The surface in question on human Neuralized-like protein 4 (NEURL4) is a patch of beta strands and adjoining loops, where hydrophobic side chains lie among polar and charged ones. The binder meant to cover it is a helical minibinder of 93 residues.

Target sequence: TLEFLENHGKNILLSNGNRTATRVASYNQGIVVINQPLVPQLLVQVRIDFLNRQWTSSLVLGVITCAPERLNFPASACALKRAAWLLRGRGVFHNGLKICEKFGPNLDTCPEGTILGLRLDSSGGLHLHVNGVDQGVAVPDVPQPCHALVDLYGQCEQVTIVNP

Starting binder sequence: SDALRLFFEARRIIEEGGDPEEALKKAKEAFELFIKEGNLEFAALTAVVIVELLKKLGKDPEEIKKWIEIAIELAEKAGNKLLVRIARKLEKE

Predicted complex (target, then binder):
Amino acid sequence: TLEFLENHGKNILLSNGNRTATRVASYNQGIVVINQPLVPQLLVQVRIDFLNRQWTSSLVLGVITCAPERLNFPASACALKRAAWLLRGRGVFHNGLKICEKFGPNLDTCPEGTILGLRLDSSGGLHLHVNGVDQGVAVPDVPQPCHALVDLYGQCEQVTIVNP
Amino acid sequence: SDALRLFFEARRIIEEGGDPEEALKKAKEAFELFIKEGNLEFAALTAVVIVELLKKLGKDPEEIKKWIEIAIELAEKAGNKLLVRIARKLEKE
């Protein structure tokens, strides 16, 4: 069963059997990680439940390729300097460096109710799904094992895992 | 849920420097709904928010103490160590 890992950002409260993550303070310290590694044909899906539009930036979505159980998370995912592949706004980032200016939709504009998905294809390509629609390969060859990561940053106050 | 919506509305008022009486009204409504739903974790967290608002408003120290005790009790019933630590920190004033 997919759940958010107990090791998470310090402003996160897990609920709903660890399938819902809520950022309960400030605008950061909101990193959560899915408890199982991505495998081919696994589509990890989270729904944006609550947003606060006073912030201009929203959630960050991506993967980490190091063991997450004892990792010390920085205040934001974009400060991860190794083992991270991230989607922020329209950009793709690796270890804090932008590697693609424009991929898929702008995450900063996704409304409440949006379902965001991540999966690996058989070649190790990382795909983004938005409301069930495959946006294509964001990262062509992600090292395995890797875990899906969500940073409840800025606008994003709550997400829920919606996998069956 | 209505409880979560009210909770976040209260938080937005606080974060935007809005009327703390309005935030307190919404927080108390959220608290009642969380209790009714059996959501002890969010009830405890909401009680913490209520304490912070009561202190900001300069309310009766006995009312503040009562809400601190409520927050601690609910956090302990929920078995949530983070919430217990947060609630007990309120006793330091």
């Amino acid at each position: 069963t997919l759940e958010f890992l107990e090791n998470h950002g310090k402003n996160i409260l897990l609920s709903n059997g660890n399938r819902t993550a809520t950022r309960v303070a400030s605008y950061n310290q909101g990193i959560v990680v899915i408890n199982q590694p991505l495998v081919p044909q696994l589509l990890v899906q989270v729904r944006i439940d609550f947003l606060n539009r006073q912030w201009t930036s929203s959630l960050v979505l991506g993967v980490i390729t190091c063991a997450p159980e004892r990792l010390n998370f920085p205040a934001s995912a974009c400060a991860l300097k190794r083992a991270a592949w991230l989607l922020r706004g329209r950009g793709v980032f690796h270890n804090g460096l932008k590697i693609c200016e424009k991929f898929g939709p702008n995450l900063d504009t996704c409304p409440e109710g949006t379902i965001l998905g991540l999966r690996l294809d058989s070649s190790g390509g990382l795909h983004l799904h938005v409301n069930g629609v495959d946006q294509g390969v964001a990262v062509p060859d992600v090292p395995q094992p890797c875990h899906a990561l969500v940073d409840l940053y800025g606008q994003c106050e709550q997400v829920t895992i919606v996998n069956p | 849920s209505d409880a979560l919506r009210l909770f976040f509305e209260a938080r937005r008022i606080i974060e935007e420097g809005g009327d703390p009486e309005e935030a307190l009204k919404k927080a108390k409504e959220a608290f009642e709904l969380f209790i009714k739903e059996g959501n002890l974790e969010f009830a405890a967290l909401t009680a913490v928010v209520i304490v912070e608002l009561l202190k900001k408003l300069g309310k009766d120290p006995e009312e503040i103490k009562k809400w601190i005790e409520i927050a601690i009790e609910l956090a302990e019933k929920a078995g949530n160590k983070l919430l217990v630590r947060i609630a007990r920190k309120l006793e330091k004033e």

Every structure and outcome here comes from computational prediction, not from an assay. Each trial mutates the working design, the best one so far. At the outset this is the starting binder, which has no reliably predicted position on the target.

## Trial 1: E41->T/L45->F

My read on E41->T/L45->F is that predicted affinity is probably no different, and just as poor. Both mutations are in helix 3, where one trades an acid for a small polar residue and the other puts an aromatic ring in place of leucine. Neither design settles convincingly on the target, so there are no contacts to compare. The starting binder remains the working design.

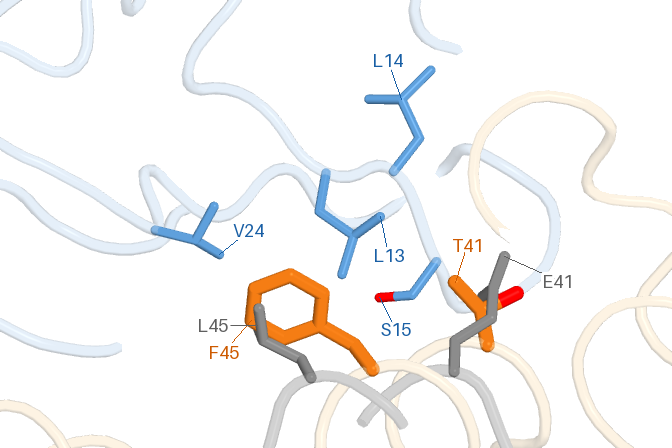
Close-up of E41->T/L45->F, with old side chains in gray, new ones in orange, and target L13, L14, S15 and V24 in blue. In every panel, a dashed line is a polar contact in that particular model; the text goes by what most predictions agree on, which may be fewer bonds.

## Trial 2: L45->Y

With L45->Y, the binder is predicted to rank far above the working design. It now takes a defined position, with Y45 of helix 3 resting against target L13 and V24. A flat ring plausibly covers these two aliphatic side chains better than leucine can. Phenylalanine brought no such gain in trial 1, which could reflect either its missing hydroxyl or the accompanying E41->T. L45->Y is carried forward.

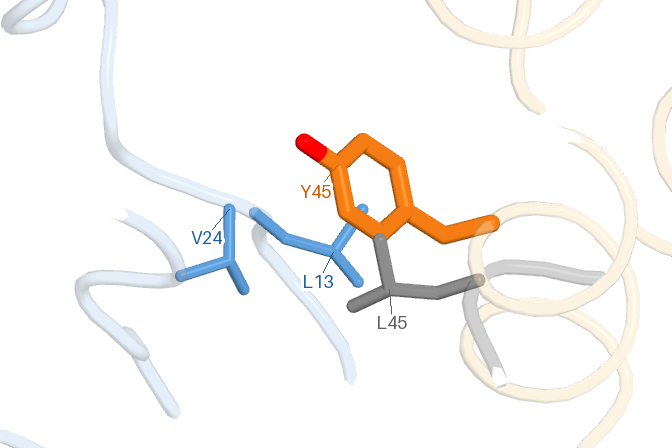
Close-up of L45->Y with target L13 and V24.

## Trial 3: Y45->W

The modeling suggests that Y45->W greatly loosens binding compared with the working design. Tyrosine lies against target L13 and V24, whereas the tryptophan variant cannot be placed with confidence. Aromatic character alone is evidently not enough, and the larger double ring may not fit here. The binder keeps Y45.

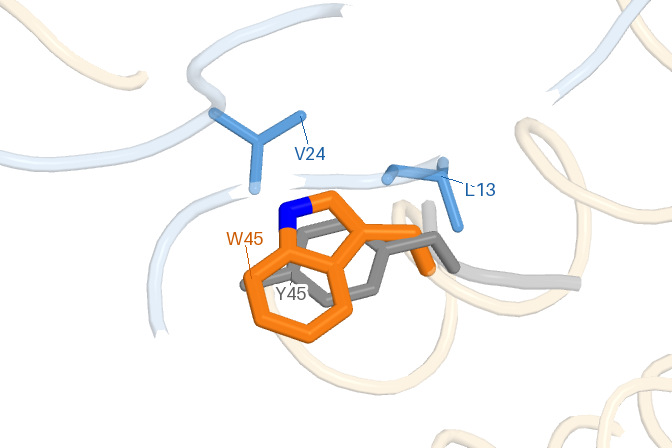
Close-up of Y45->W with target L13 and V24.

## Trial 4: L82->W/R85->E

Relative to the working design, L82->W/R85->E strengthens the predicted association. In helix 5, binder L82 only grazes target H8, while W82 lies against target L13, adding to the cover that helix 3 gives this leucine. Binder position 85 makes no lasting target contact with either charge. The tryptophan is the more obvious explanation, but its effect is not separated from the charge reversal. Both mutations are carried forward.

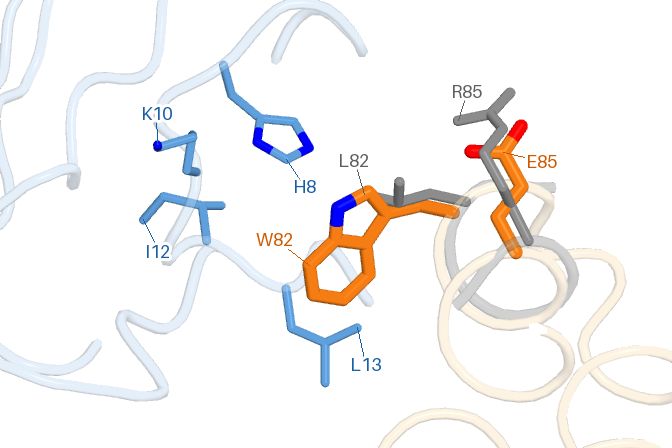
Close-up of L82->W/R85->E with target H8, K10, I12 and L13.

## Trial 5: R5->V/E15->G/Y45->F/N80->I

For R5->V/E15->G/Y45->F/N80->I, the computed verdict is a severely impaired binder. In helix 1 of the working design, R5 leans on target F50 and forms a salt bridge with target E112, while E15 hydrogen-bonds to the backbone of target S26. Binder Y45 covers target L13 and V24, and the binder's loop residue N80 brushes target L13 and L14.

The variant has no dependable placement. Valine and glycine cannot make those polar side-chain interactions, and glycine tends to destabilize helices, but the blame cannot be assigned among four mutations. None is kept.

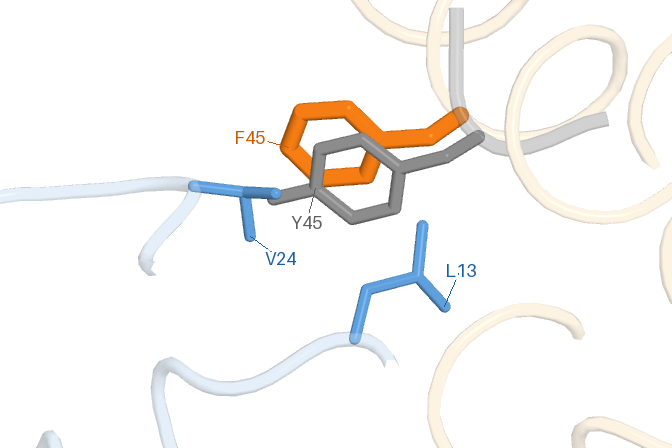
Close-up of Y45->F with target L13 and V24.

## Trial 6: Y45->F/W82->Y

After Y45->F/W82->Y, predicted binding deteriorates. Binder F45 meets target L13 and V24 as tyrosine does. Binder Y82, however, gives up the tryptophan's contact with target L13 and only skims target K10 and I12. Elsewhere, binder R5 comes away from target F50. The contacts point toward the smaller ring at position 82, although a cost from losing the hydroxyl at 45 is not excluded. The working design stands.

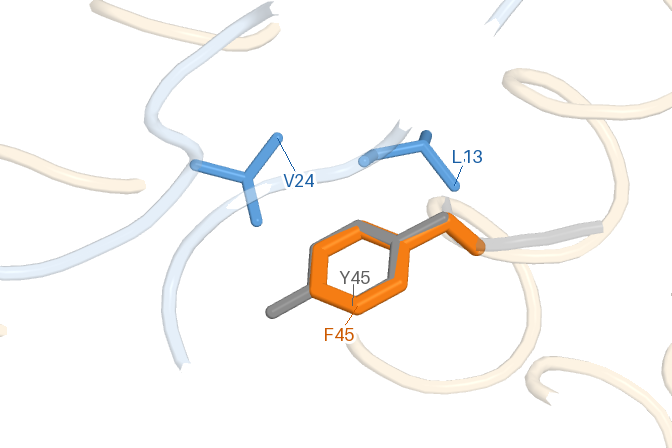
Close-up of Y45->F beside target L13 and V24.

## Trial 7: F8->V/R11->L/E15->I/F42->T

I read F8->V/R11->L/E15->I/F42->T as a large loss in predicted affinity. Two well-engaged binder rings are removed: F8 in helix 1 sits against target T22, F50 and E157, and F42 in helix 3 against target L13, T22 and V24. Binder R11 has only light contact with target V24 and A25, and binder E15 supplies the hydrogen bond to target S26.

With the mutations, the binder's position becomes uncertain. Valine and threonine probably leave the space of the rings unfilled, and beta-branched residues suit helices less well, but no single cause is isolated. All four are discarded.

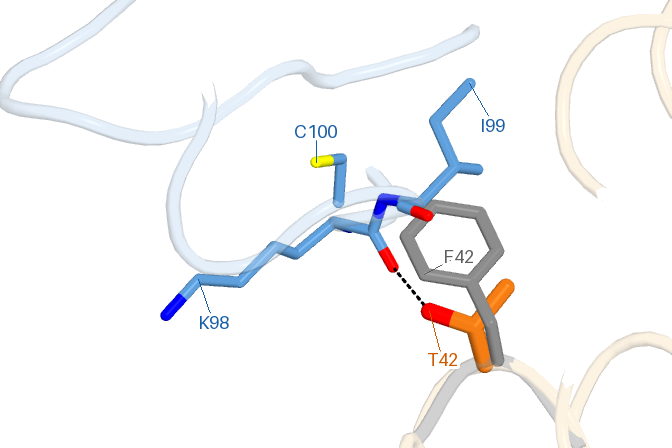
Close-up of F42->T, with the old binder laid onto the new pose and target K98, I99 and C100 drawn.

## Trial 8: L4->F/R5->Y/Y45->F/I86->L

With L4->F/R5->Y/Y45->F/I86->L, the binder is expected to rank far above the working design. In helix 1, L4 hardly reaches target Q158, whereas F4 presses against both target F50 and Q158. Binder Y5 lacks the arginine's salt bridge to target E112 and only grazes target F50. Binder F45 still covers target L13 and V24, and position 86 in helix 5 has no stable target contact before or after.

Other helix 1 contacts shift too. Binder R11 now lies on target V24 and hydrogen-bonds to the backbone of target R23, despite the nearness of the two positive charges. Binder F7 leaves target V24, and binder E15 loses its bond to target S26. Aromatic packing by F4 is a plausible source of the gain, but the credit belongs to the set, and all four are carried forward.

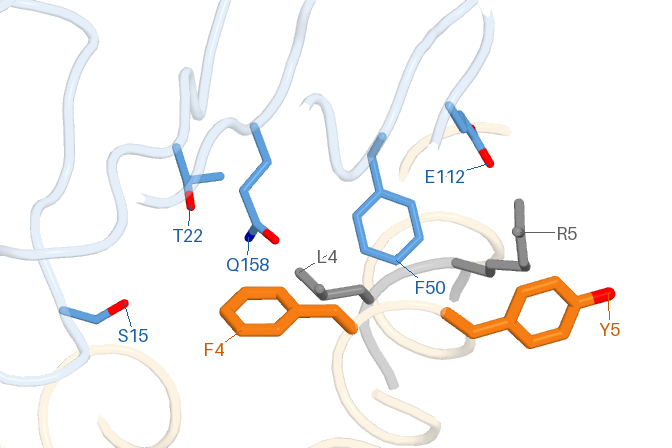
Close-up of L4->F/R5->Y with target S15, T22, F50, E112 and Q158.

## Trial 9: Y5->R/E41->N

The modeled complex suggests that Y5->R/E41->N leaves binding about the same. Either residue at binder position 5 only brushes target F50. In helix 3, E41 rests against target L13 and S15, while N41 keeps the leucine contact and exchanges the other for a hydrogen bond to the backbone of target L14. Binder E15 also comes near the like charge of target E157. Small gains and costs may cancel. Neither mutation is kept.

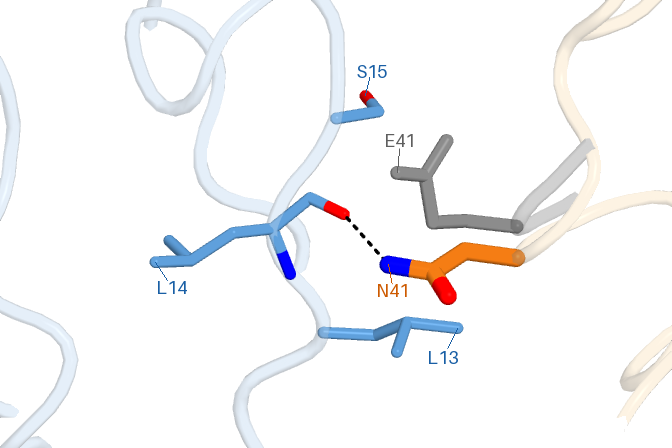
Close-up of E41->N with target L13, L14 and S15.

## Trial 10: Y5->R/E16->R/L83->I

Relative to the working design, Y5->R/E16->R/L83->I weakens the predicted association. Binder position 5 still skims target F50, position 16 in helix 1 has no persistent contact either way, and I83 in helix 5 meets target L13 as leucine does. Binder E15 again approaches target E157, but that came without a net penalty in trial 9. The contacts do not explain the loss, though isoleucine may suit the helix less well. The working design is unchanged.

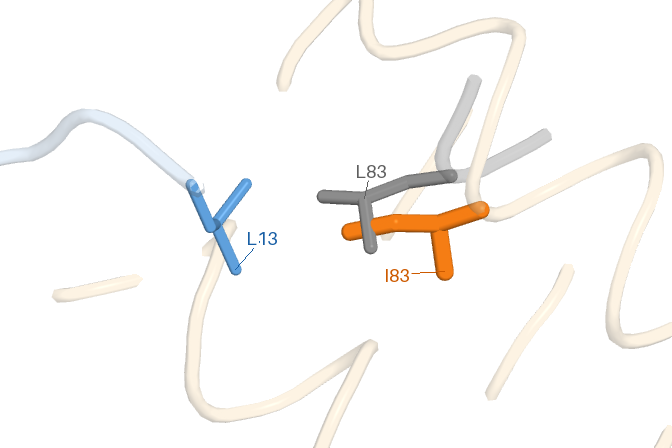
Close-up of L83->I with target L13.

## Trial 11: Y5->R/V49->M

For Y5->R/V49->M, the computed verdict is a slightly improved binder. Binder R5, like the tyrosine, makes only glancing contact with target F50, and position 49 in helix 3 has no steady partner on the target as valine or methionine. The contacts offer no explanation. Methionine might help the helix or the binder's internal packing, but it is not tested alone. Both mutations are carried forward.

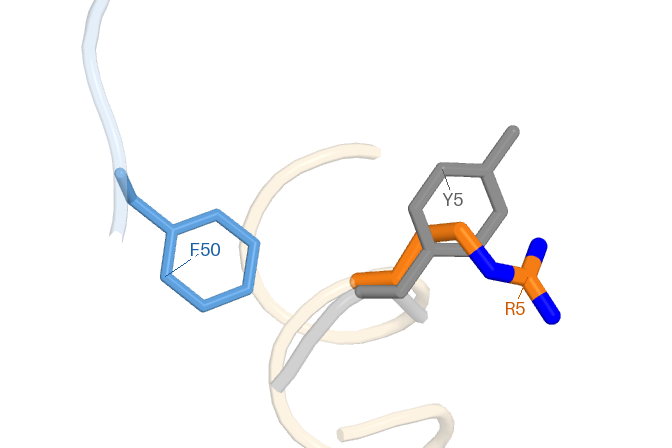
Close-up of Y5->R with target F50.

## Trial 12: R11->I

After R11->I, predicted binding deteriorates sharply. In the working design, R11 of helix 1 hydrogen-bonds to the backbones of target R23 and S26, lies along target V24 and A25, and forms a salt bridge with target E157. Isoleucine retains only a faint touch on target V24.

Binder F7 returns to target V24 and binder E15 engages target A25 and S26, while binder E41 loses target L13 and S15. The arginine's long stem and charged, hydrogen-bonding tip appear to be worth much more than any repulsion from target R23. The binder keeps R11.

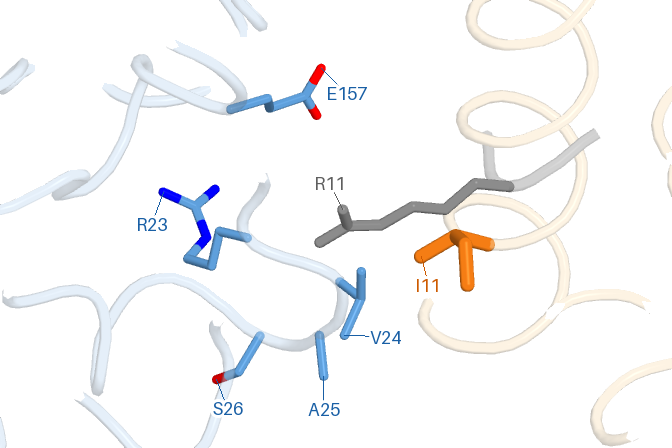
Close-up of R11->I with target R23, V24, A25, S26 and E157.

## Trial 13: E16->R/K81->R

My read on E16->R/K81->R is probably no real difference in predicted affinity. Binder E16 just reaches target Q54, and R16 loses that marginal contact. Position 81 in helix 5 holds no contact with either basic residue. Both sites seem peripheral, and neither mutation is kept.

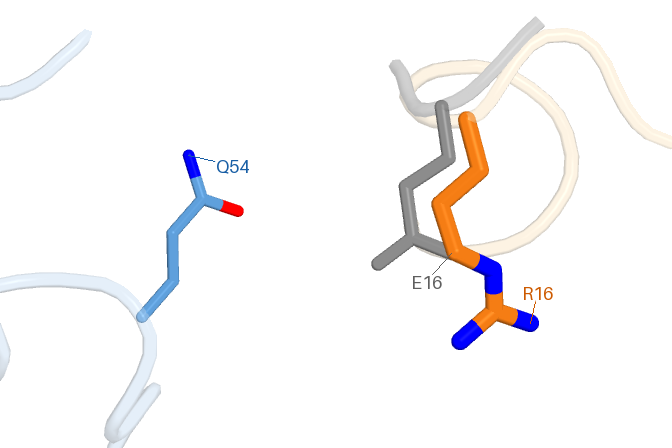
Close-up of E16->R with target Q54.

## Trial 14: N39->Q

With N39->Q, the binder is predicted to rank below the working design. N39, in the loop before helix 3, lightly touches target S15. Glutamine has no lasting contact, and nearby binder E41 comes off target L13. The shorter asparagine may help position the start of helix 3, a role it often plays in proteins. The binder keeps N39.

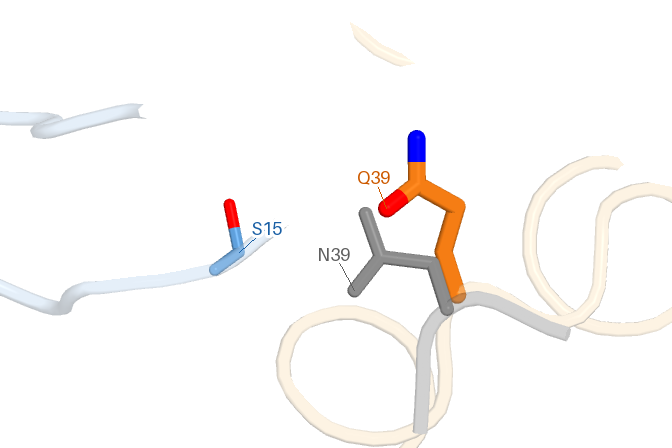
Close-up of N39->Q with target S15.

## What this target wants

The best design is the one from trial 11, predicted to bind far better than the start. Its net mutations are L4->F/L45->F/V49->M/L82->W/R85->E/I86->L.

Final binder sequence: SDAFRLFFEARRIIEEGGDPEEALKKAKEAFELFIKEGNLEFAAFTAVMIVELLKKLGKDPEEIKKWIEIAIELAEKAGNKWLVELARKLEKE

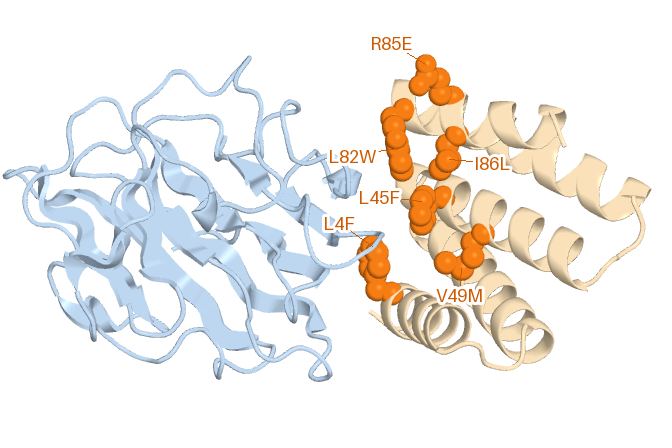
The whole final complex, with the target in pale blue, the binder in pale orange, and side chains that differ from the start as orange spheres.

The predictions favor aromatic cover over two hydrophobic areas. Around target L13 and V24, binder F42 and F45 supply the rings, while binder E41 and L83 add packing on the leucine. Position 45 suits a single ring, tyrosine or, in the right company, phenylalanine. Around target F50, the rings are binder F4 and F8. The support for F4, F8, F42 and W82 comes from contacts and combined mutations, so their individual worth is less certain.

Between these areas, the predictions favor arginine at binder position 11, which reaches both the target's backbone and its E157. Binder R12, never mutated here, pairs with the same acid and rests on target N52.

They argue against tryptophan at binder position 45, isoleucine at 11 and glutamine at 39. More tentatively, they also disfavor shrinking the aromatic side chains at binder positions 8, 42 and 82.